A tyrosine at the end of a target helix was the hub of this site, met by all three CDR loops of the starting nanobody. The target was a putative Fis-like DNA-binding protein from bacteria. All structures and binding effects described here were computed, and none was measured.

Target sequence: MESMQTMDIKTSPEQVDHVQKQPLHESVQDAMERYFSQLGDTPATDLYDMVLAEVEVPMLKTVLREARYNQSKAAIMLGLSRGTLRKKLKMYGLDLWLKGQRD

Starting nanobody, numbered sequentially along the chain: EVQLVESGGGVVQPGGSLRLSCAASGFTVSNTIMYWYRQAAGIERELIASIYTDGETFYADSVKGRFTISRDNSENTMYLQMNSLRAEDTGLYYCVKLNAAGADNEDELYVWGQGTLVTVSS

Backbone model:
Amino acid sequence: MESMQTMDIKTSPEQVDHVQKQPLHESVQDAMERYFSQLGDTPATDLYDMVLAEVEVPMLKTVLREARYNQSKAAIMLGLSRGTLRKKLKMYGLDLWLKGQRD
Amino acid sequence: EVQLVESGGGVVQPGGSLRLSCAASGFTVSNTIMYWYRQAAGIERELIASIYTDGETFYADSVKGRFTISRDNSENTMYLQMNSLRAEDTGLYYCVKLNAAGADNEDELYVWGQGTLVTVSS
Repeated sequence: MESMQTMDIKTSPEQVDHVQKQPLHESVQDAMERYFSQLGDTPATDLYDMVLAEVEVPMLKTVLREARYNQSKAAIMLGLSRGTLRKKLKMYGLDLWLKGQRD
Repeated sequence: EVQLVESGGGVVQPGGSLRLSCAASGFTVSNTIMYWYRQAAGIERELIASIYTDGETFYADSVKGRFTISRDNSENTMYLQMNSLRAEDTGLYYCVKLNAAGADNEDELYVWGQGTLVTVSS
């Protein structure tokens, strides 16, 4: 009598731990290529804003964290004017996120 | 052509719930940052919730814990679930799409819906 093989999908270690660290530009290219490979017949829309938000939002959050949420210091680190940084934070709605961090 | 059509507003008693919908066309909702704004009479428009391309969400303190922004990509629709409604939640609620790449000036950074009215009467 042949034993029934149980289809047991074991939880493996996080595969993200095997991701080779790579330069930012390679990560962006890889993500874009993956996006298009999965798109099928769906028209691509808003790619410029999508890619910029996917890069700028985490960049702004990380730099603000490193600046201990001091916007003047973060602007210097980013090479932006304080006005430009404020506009980007407002545009992305990150002022809500910042308010929660200063508590 | 980009269009945002809000629905689901109405009159409710304090403590009640409403679910607002924003049906989008001309773009894919998961490809852009989407927002809910509201405007009470005589007050500037207030950003109350946002949902990012990766699904991360942020809320104004005034609604945190009571409101939930979400989206259904198969229906290309964004939602705002509003629970434990209060009189101060009364206002016109707007669905908003980021449009920075298409903007020639700051007035064009967003595409706005027409708004749906929420009235919380006590």

That tyrosine, target Y92, lay against binder I33 and L98, while its backbone hydrogen-bonded to binder Y52. Binder Y35 and Y110 bonded to the backbone of neighbouring target M91. Around this centre, binder E56, K97 and E106 formed salt bridges with target K61, D46 and K87, respectively.

## Variant 1: T57I/F58N/E108L

With T57I/F58N/E108L, the modelled interaction got weaker than in the starting design. In CDR2, N58 kept the phenylalanine's contacts with target L96 and W97, while positions 57 and 108 had no steady contact before or after. Farther off, binder N31 lost its hydrogen bonds to target Y35 and T45. No single replacement could be blamed.

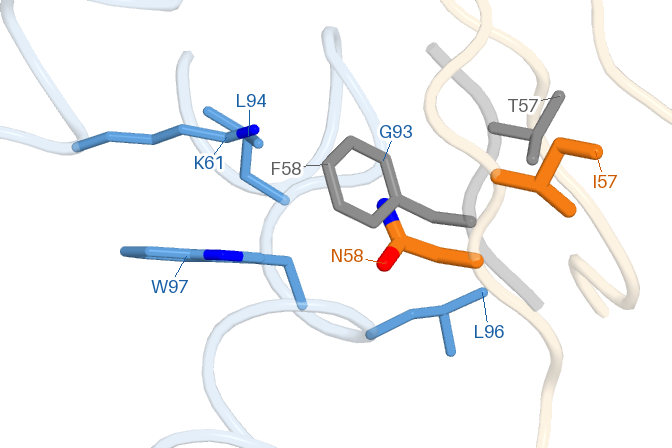
F58N and T57I near target L96 and W97, with old side chains gray, new ones orange and target residues blue. These views use one predicted model apiece and draw its polar contacts as dashes; the text counts only contacts that most of the models share.

## Variant 2: D54W/N99S/A101T

D54W/N99S/A101T came out behind in the prediction. The CDR2 tryptophan covered target A53, E54 and V57, where aspartate had only grazed E54. In CDR3, S99 stayed marginal, but T101 lost alanine's contact with target Y48 and its backbone hydrogen bond to D49. Those losses may have outweighed the added packing.

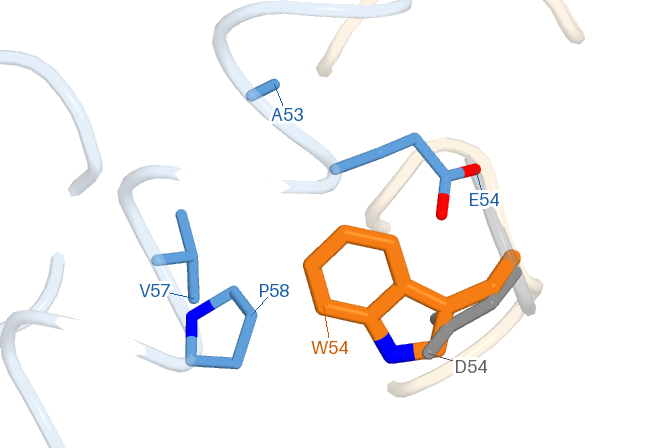
D54W beside target A53, E54, V57 and P58.

## Variant 3: N31L/L98K/E106D

N31L/L98K/E106D was expected to be a far weaker binder. It could not be placed reliably, leaving only the old contacts as clues. Leucine could not reproduce N31's side-chain hydrogen bonds, lysine put a charge where L98 had rested against target M91 and Y92, and aspartate shortened the reach toward target K87. Any of these could have contributed.

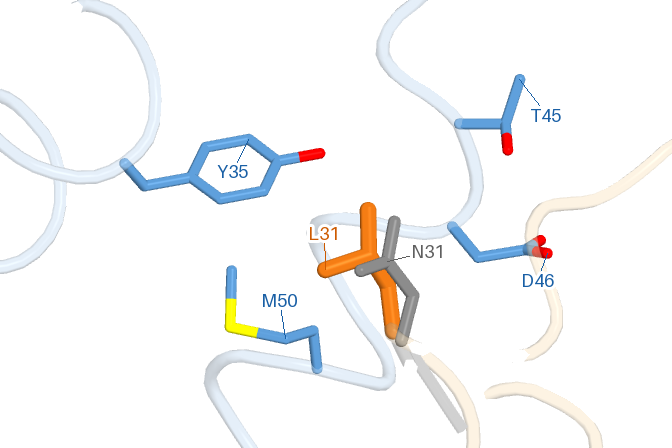
N31L with target Y35, T45, D46 and M50.

## Variant 4: N31H/N99R/A101R

The modelled interface deteriorated with N31H/N99R/A101R. Binder R101 gained a salt bridge to target E56 and a hydrogen bond to Y92, but approached the positive charge of target K88. Binder H31 kept its contact with target M50 without asparagine's hydrogen bonds, and R99 remained peripheral. Repulsion and the lost CDR1 bonds may have outweighed the gains.

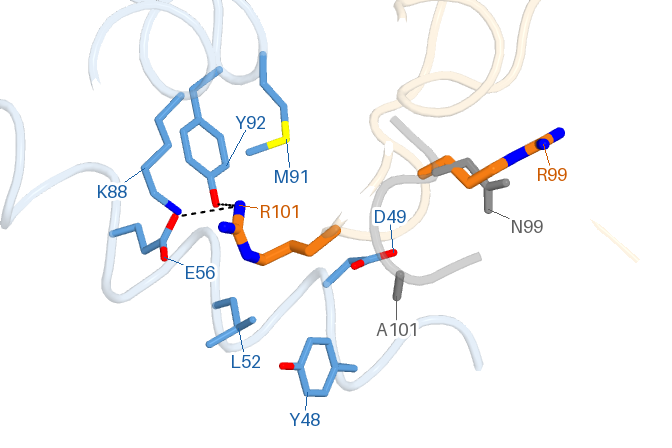
A101R and N99R among target D49, E56, K88 and Y92.

## Variant 5: F58V/K97N/Y110F

F58V/K97N/Y110F fell far behind in the prediction and gave no dependable complex. It shrank the side chain facing target L96 and W97, removed the charge paired with target D46, and deleted the hydroxyl that had bonded to the target M91 backbone. This variant could not separate those effects.

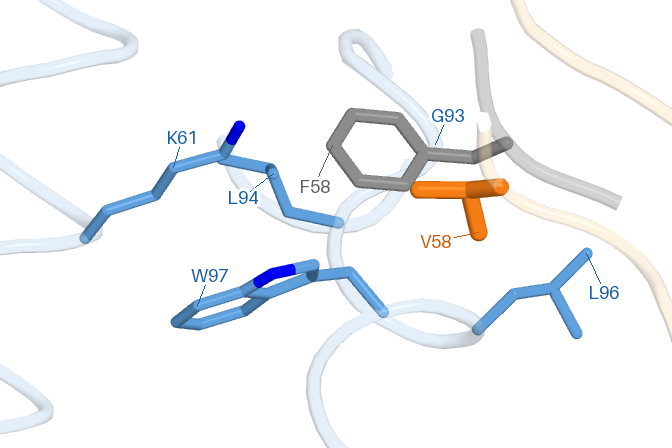
F58V near target L94, L96 and W97.

## Variant 6: Y52W/E56Q/A101H

Y52W/E56Q/A101H was expected to hurt badly, and its position on the target was uncertain. Binder Y52 had fitted against target V57 and L94 while bonding to the Y92 backbone, a geometry that bulkier tryptophan probably could not match. Glutamine also removed the charge facing target K61, and histidine added bulk beside target Y48.

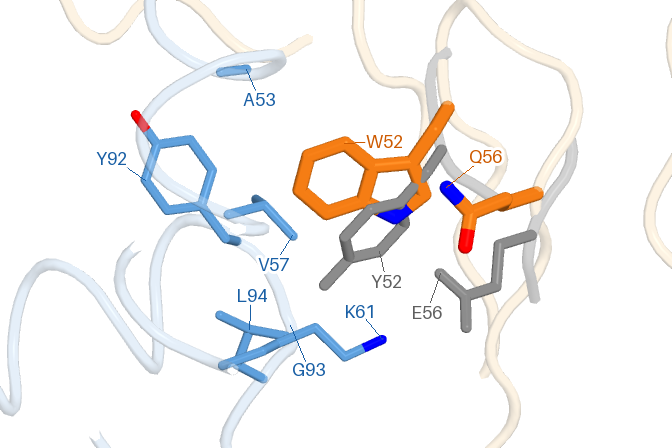
Y52W and E56Q with target V57, K61, Y92 and L94.

## Variant 7: L109N

L109N alone made the modelled interaction weaker. This CDR3 asparagine sat against target M91, which leucine had hardly reached. Elsewhere, binder N31 lost its bond to the target T45 backbone and binder A101 left target Y48, suggesting that the closer local fit carried a wider cost.

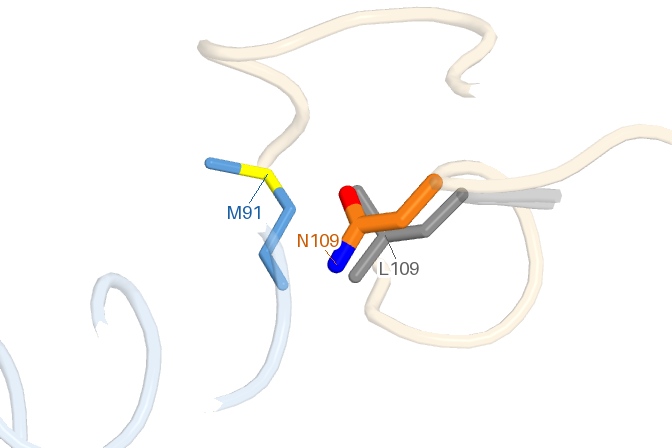
L109N beside target M91.

## Variant 8: N99G

The prediction put N99G behind the running best. Asparagine and glycine alike only brushed target D49, so direct contact did not explain the result. Binder N31 lost its hydrogen bonds and I33 left target A53, perhaps because a more flexible CDR3 changed how the nanobody sat.

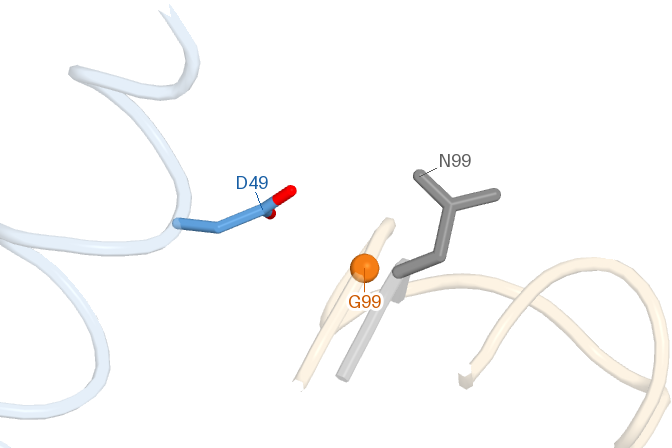
N99G beside target D49.

## Variant 9: A101V

A101V was expected to hurt. Valine traded alanine's contact with target Y48 for contacts with D49, L52, M91 and Y92, a largely hydrophobic patch suited to its branched side chain. However, hydrogen bonds from binder A100 to target D49 and from binder N31 to target T45 disappeared, possibly costing more than the packing returned.

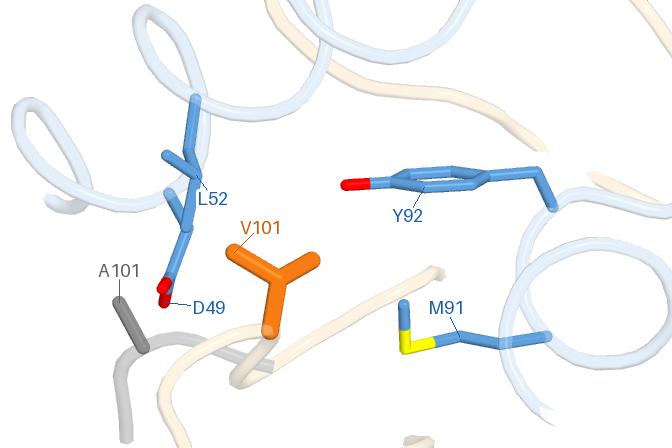
A101V with target D49, L52, M91 and Y92, the old binder laid onto the new pose.

## Variant 10: K97N

With K97N alone, the modelled interaction became far weaker, and no trustworthy arrangement emerged. The lysine at the base of CDR3 had paired with target D46, and a shorter, neutral asparagine could not supply that salt bridge. This pointed to the pair as an anchor, and its loss may have sufficed to explain variant 5.

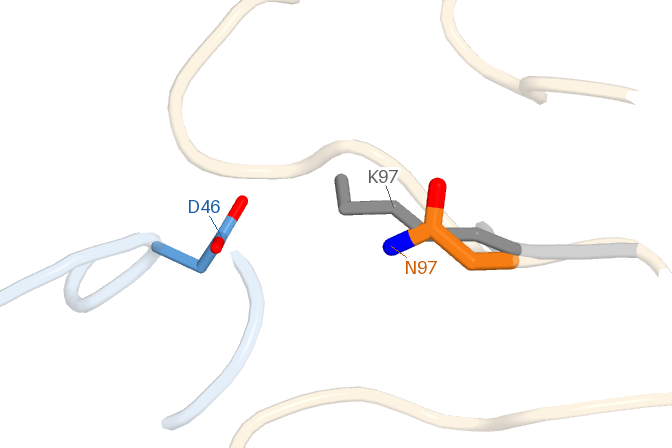
K97N near target D46, the variant laid onto the earlier design's pose.

## Variant 11: F58N

F58N came out ahead in the prediction and became the running best. Asparagine retained contact with target L96 and W97. Binder Y52 gained packing against target Y92 and a hydrogen bond to the G93 backbone, while binder L47 left G93. The smaller residue may have let CDR2 settle closer. Variant 1 had shown the same Y52 gains, so its deficit probably involved T57I, E108L or both.

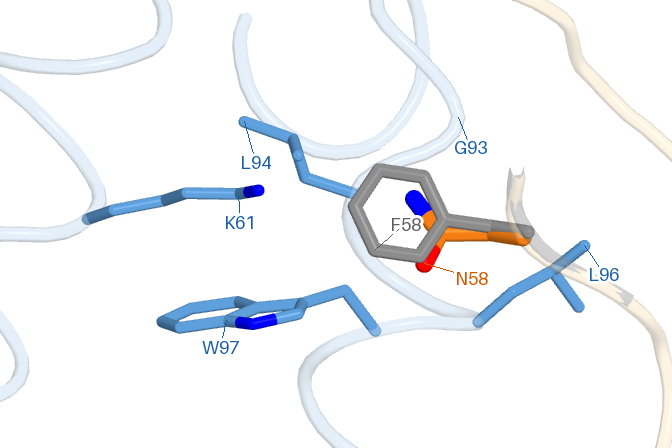
F58N near target G93, L96 and W97.

## Variant 12: A101V

Added to the F58N design, A101V made the modelled interface deteriorate sharply. Valine kept the backbone bond to target D49 and leaned on that residue, but lost Y48 without engaging L52, M91 or Y92. The salt bridge from binder E106 to target K87 also vanished. This loop apparently accommodated the extra bulk poorly.

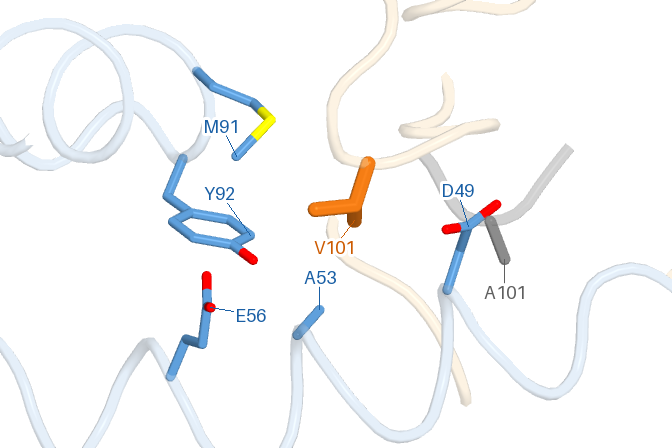
A101V with target D49, A53, M91 and Y92, the old binder laid onto the new pose.

## Variant 13: I33M/E106G/Y110L

I33M/E106G/Y110L was expected to be a much weaker binder than the running best, and its binding geometry was unresolved. Flexible methionine replaced the branched CDR1 residue against target A53 and Y92. The CDR3 replacements removed the charge facing target K87 and the hydroxyl directed at the M91 backbone. Their separate costs remained unknown.

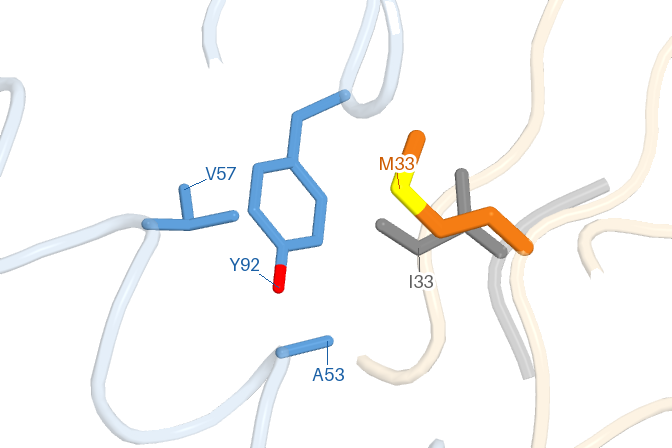
I33M with target A53, V57 and Y92.

## Variant 14: N99G/A101V/L109N

The modelled interface improved with N99G/A101V/L109N, which joined F58N in the running best. Binder V101 now reached target L52, M91 and Y92, and binder N109 met M91. Target K90 gained a salt bridge from binder E106 and a hydrogen bond to its backbone from Y110, although binder A100 lost its bond to target D49.

Each replacement had been predicted to hurt when tried singly. One plausible reading was that glycine, still scarcely touching the target, gave CDR3 the freedom to seat the other two together.

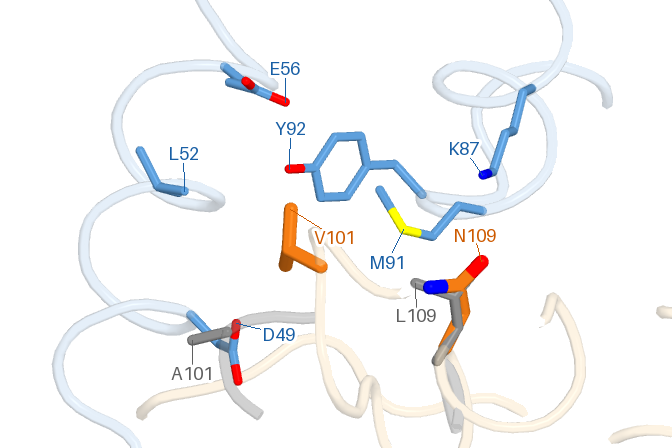
A101V and L109N with target D49, L52, M91 and Y92, the old binder laid onto the new pose.

## Variant 15: A100S

A100S left the prediction essentially unchanged and was not kept. Alanine had skimmed target D49, and serine skimmed D49 and M91 without finding a hydrogen-bond partner there. A new backbone bond from binder D104 to target K87 brought no evident benefit.

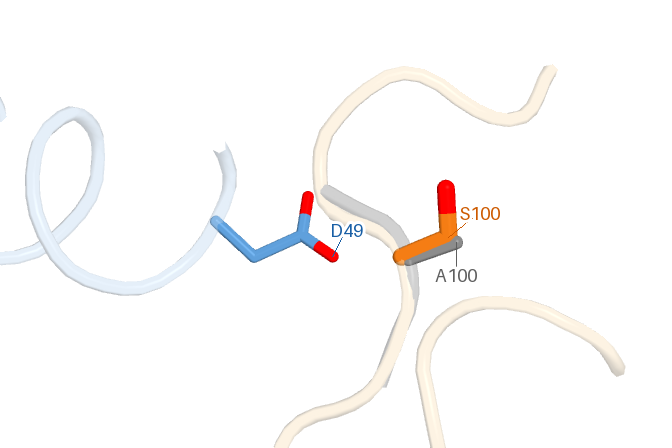
A100S beside target D49.

## Variant 16: N105D

N105D came out about level in the prediction, so the running best stood. Neither residue held a steady contact with the target, which probably left the added negative charge in CDR3 without a partner.

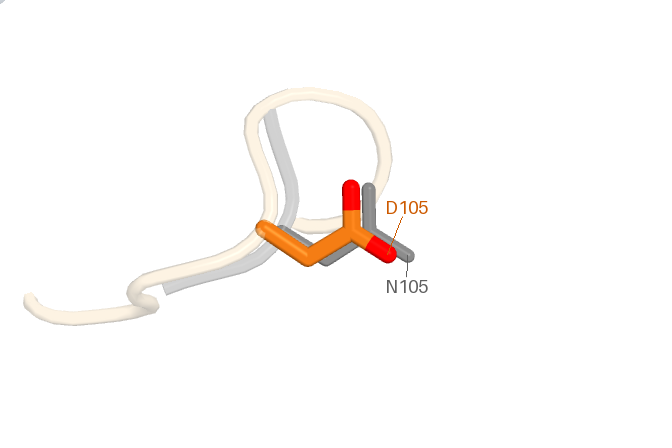
N105D, with no target residue close enough to be drawn.

## Variant 17: V29I/A100S/G102T

V29I/A100S/G102T made the modelled interaction stronger and was carried forward. Binder T102 lightly touched target Y48, D49 and L52, where glycine had brushed only D49. Binder S100 stayed marginal, and position 29 in CDR1 had no steady contact in either form. These contacts did not explain the gain. Better support for the loops was possible, but no single replacement could be credited.

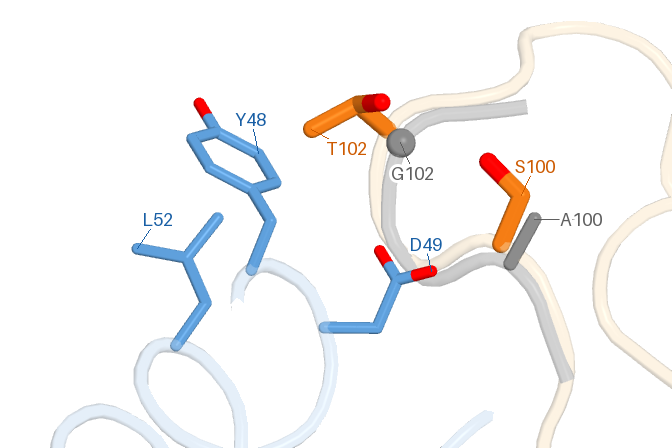
G102T and A100S near target Y48, D49 and L52.

## The overall best

The best design carried V29I/F58N/N99G/A100S/A101V/G102T/L109N. It was expected to be a far stronger binder than the starting nanobody, and its interface was predicted with confidence.

Final sequence: EVQLVESGGGVVQPGGSLRLSCAASGFTISNTIMYWYRQAAGIERELIASIYTDGETNYADSVKGRFTISRDNSENTMYLQMNSLRAEDTGLYYCVKLGSVTADNEDENYVWGQGTLVTVSS

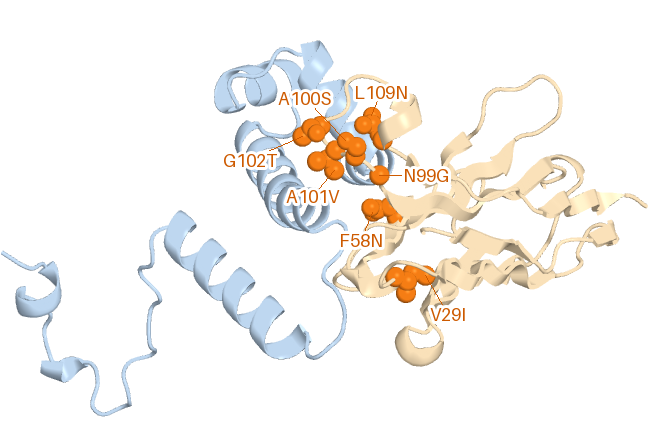
The whole final complex, with the target pale blue, the binder pale orange and side chains that differ from the start as orange spheres.

## What the target wants

The predictions favored hydrophobic cover over target M91 and Y92, supplied by binder I33, L98 and V101. Around it, binder tyrosines 35, 52 and 110 hydrogen-bonded to the target backbone from K90 to G93. Complementary charges lined the edge: binder K97 against target D46 had the clearest support, accompanied in the final model by binder E56, D61 and E106 against target K61, K99 and K90.

At binder position 58, asparagine was preferred to phenylalanine beside target W97. Valine at 101 was favored only together with G99 and N109, so CDR3 replacements were best judged in combination.

The predictions argued most directly against neutralizing binder K97. Variants that placed lysine at 98, put threonine, histidine or arginine at 101, or replaced N31, Y52, E106 or Y110 also fell behind, though always with other replacements present. Added packing was a poor guide to predicted strength unless the surrounding hydrogen bonds and salt bridges were weighed with it.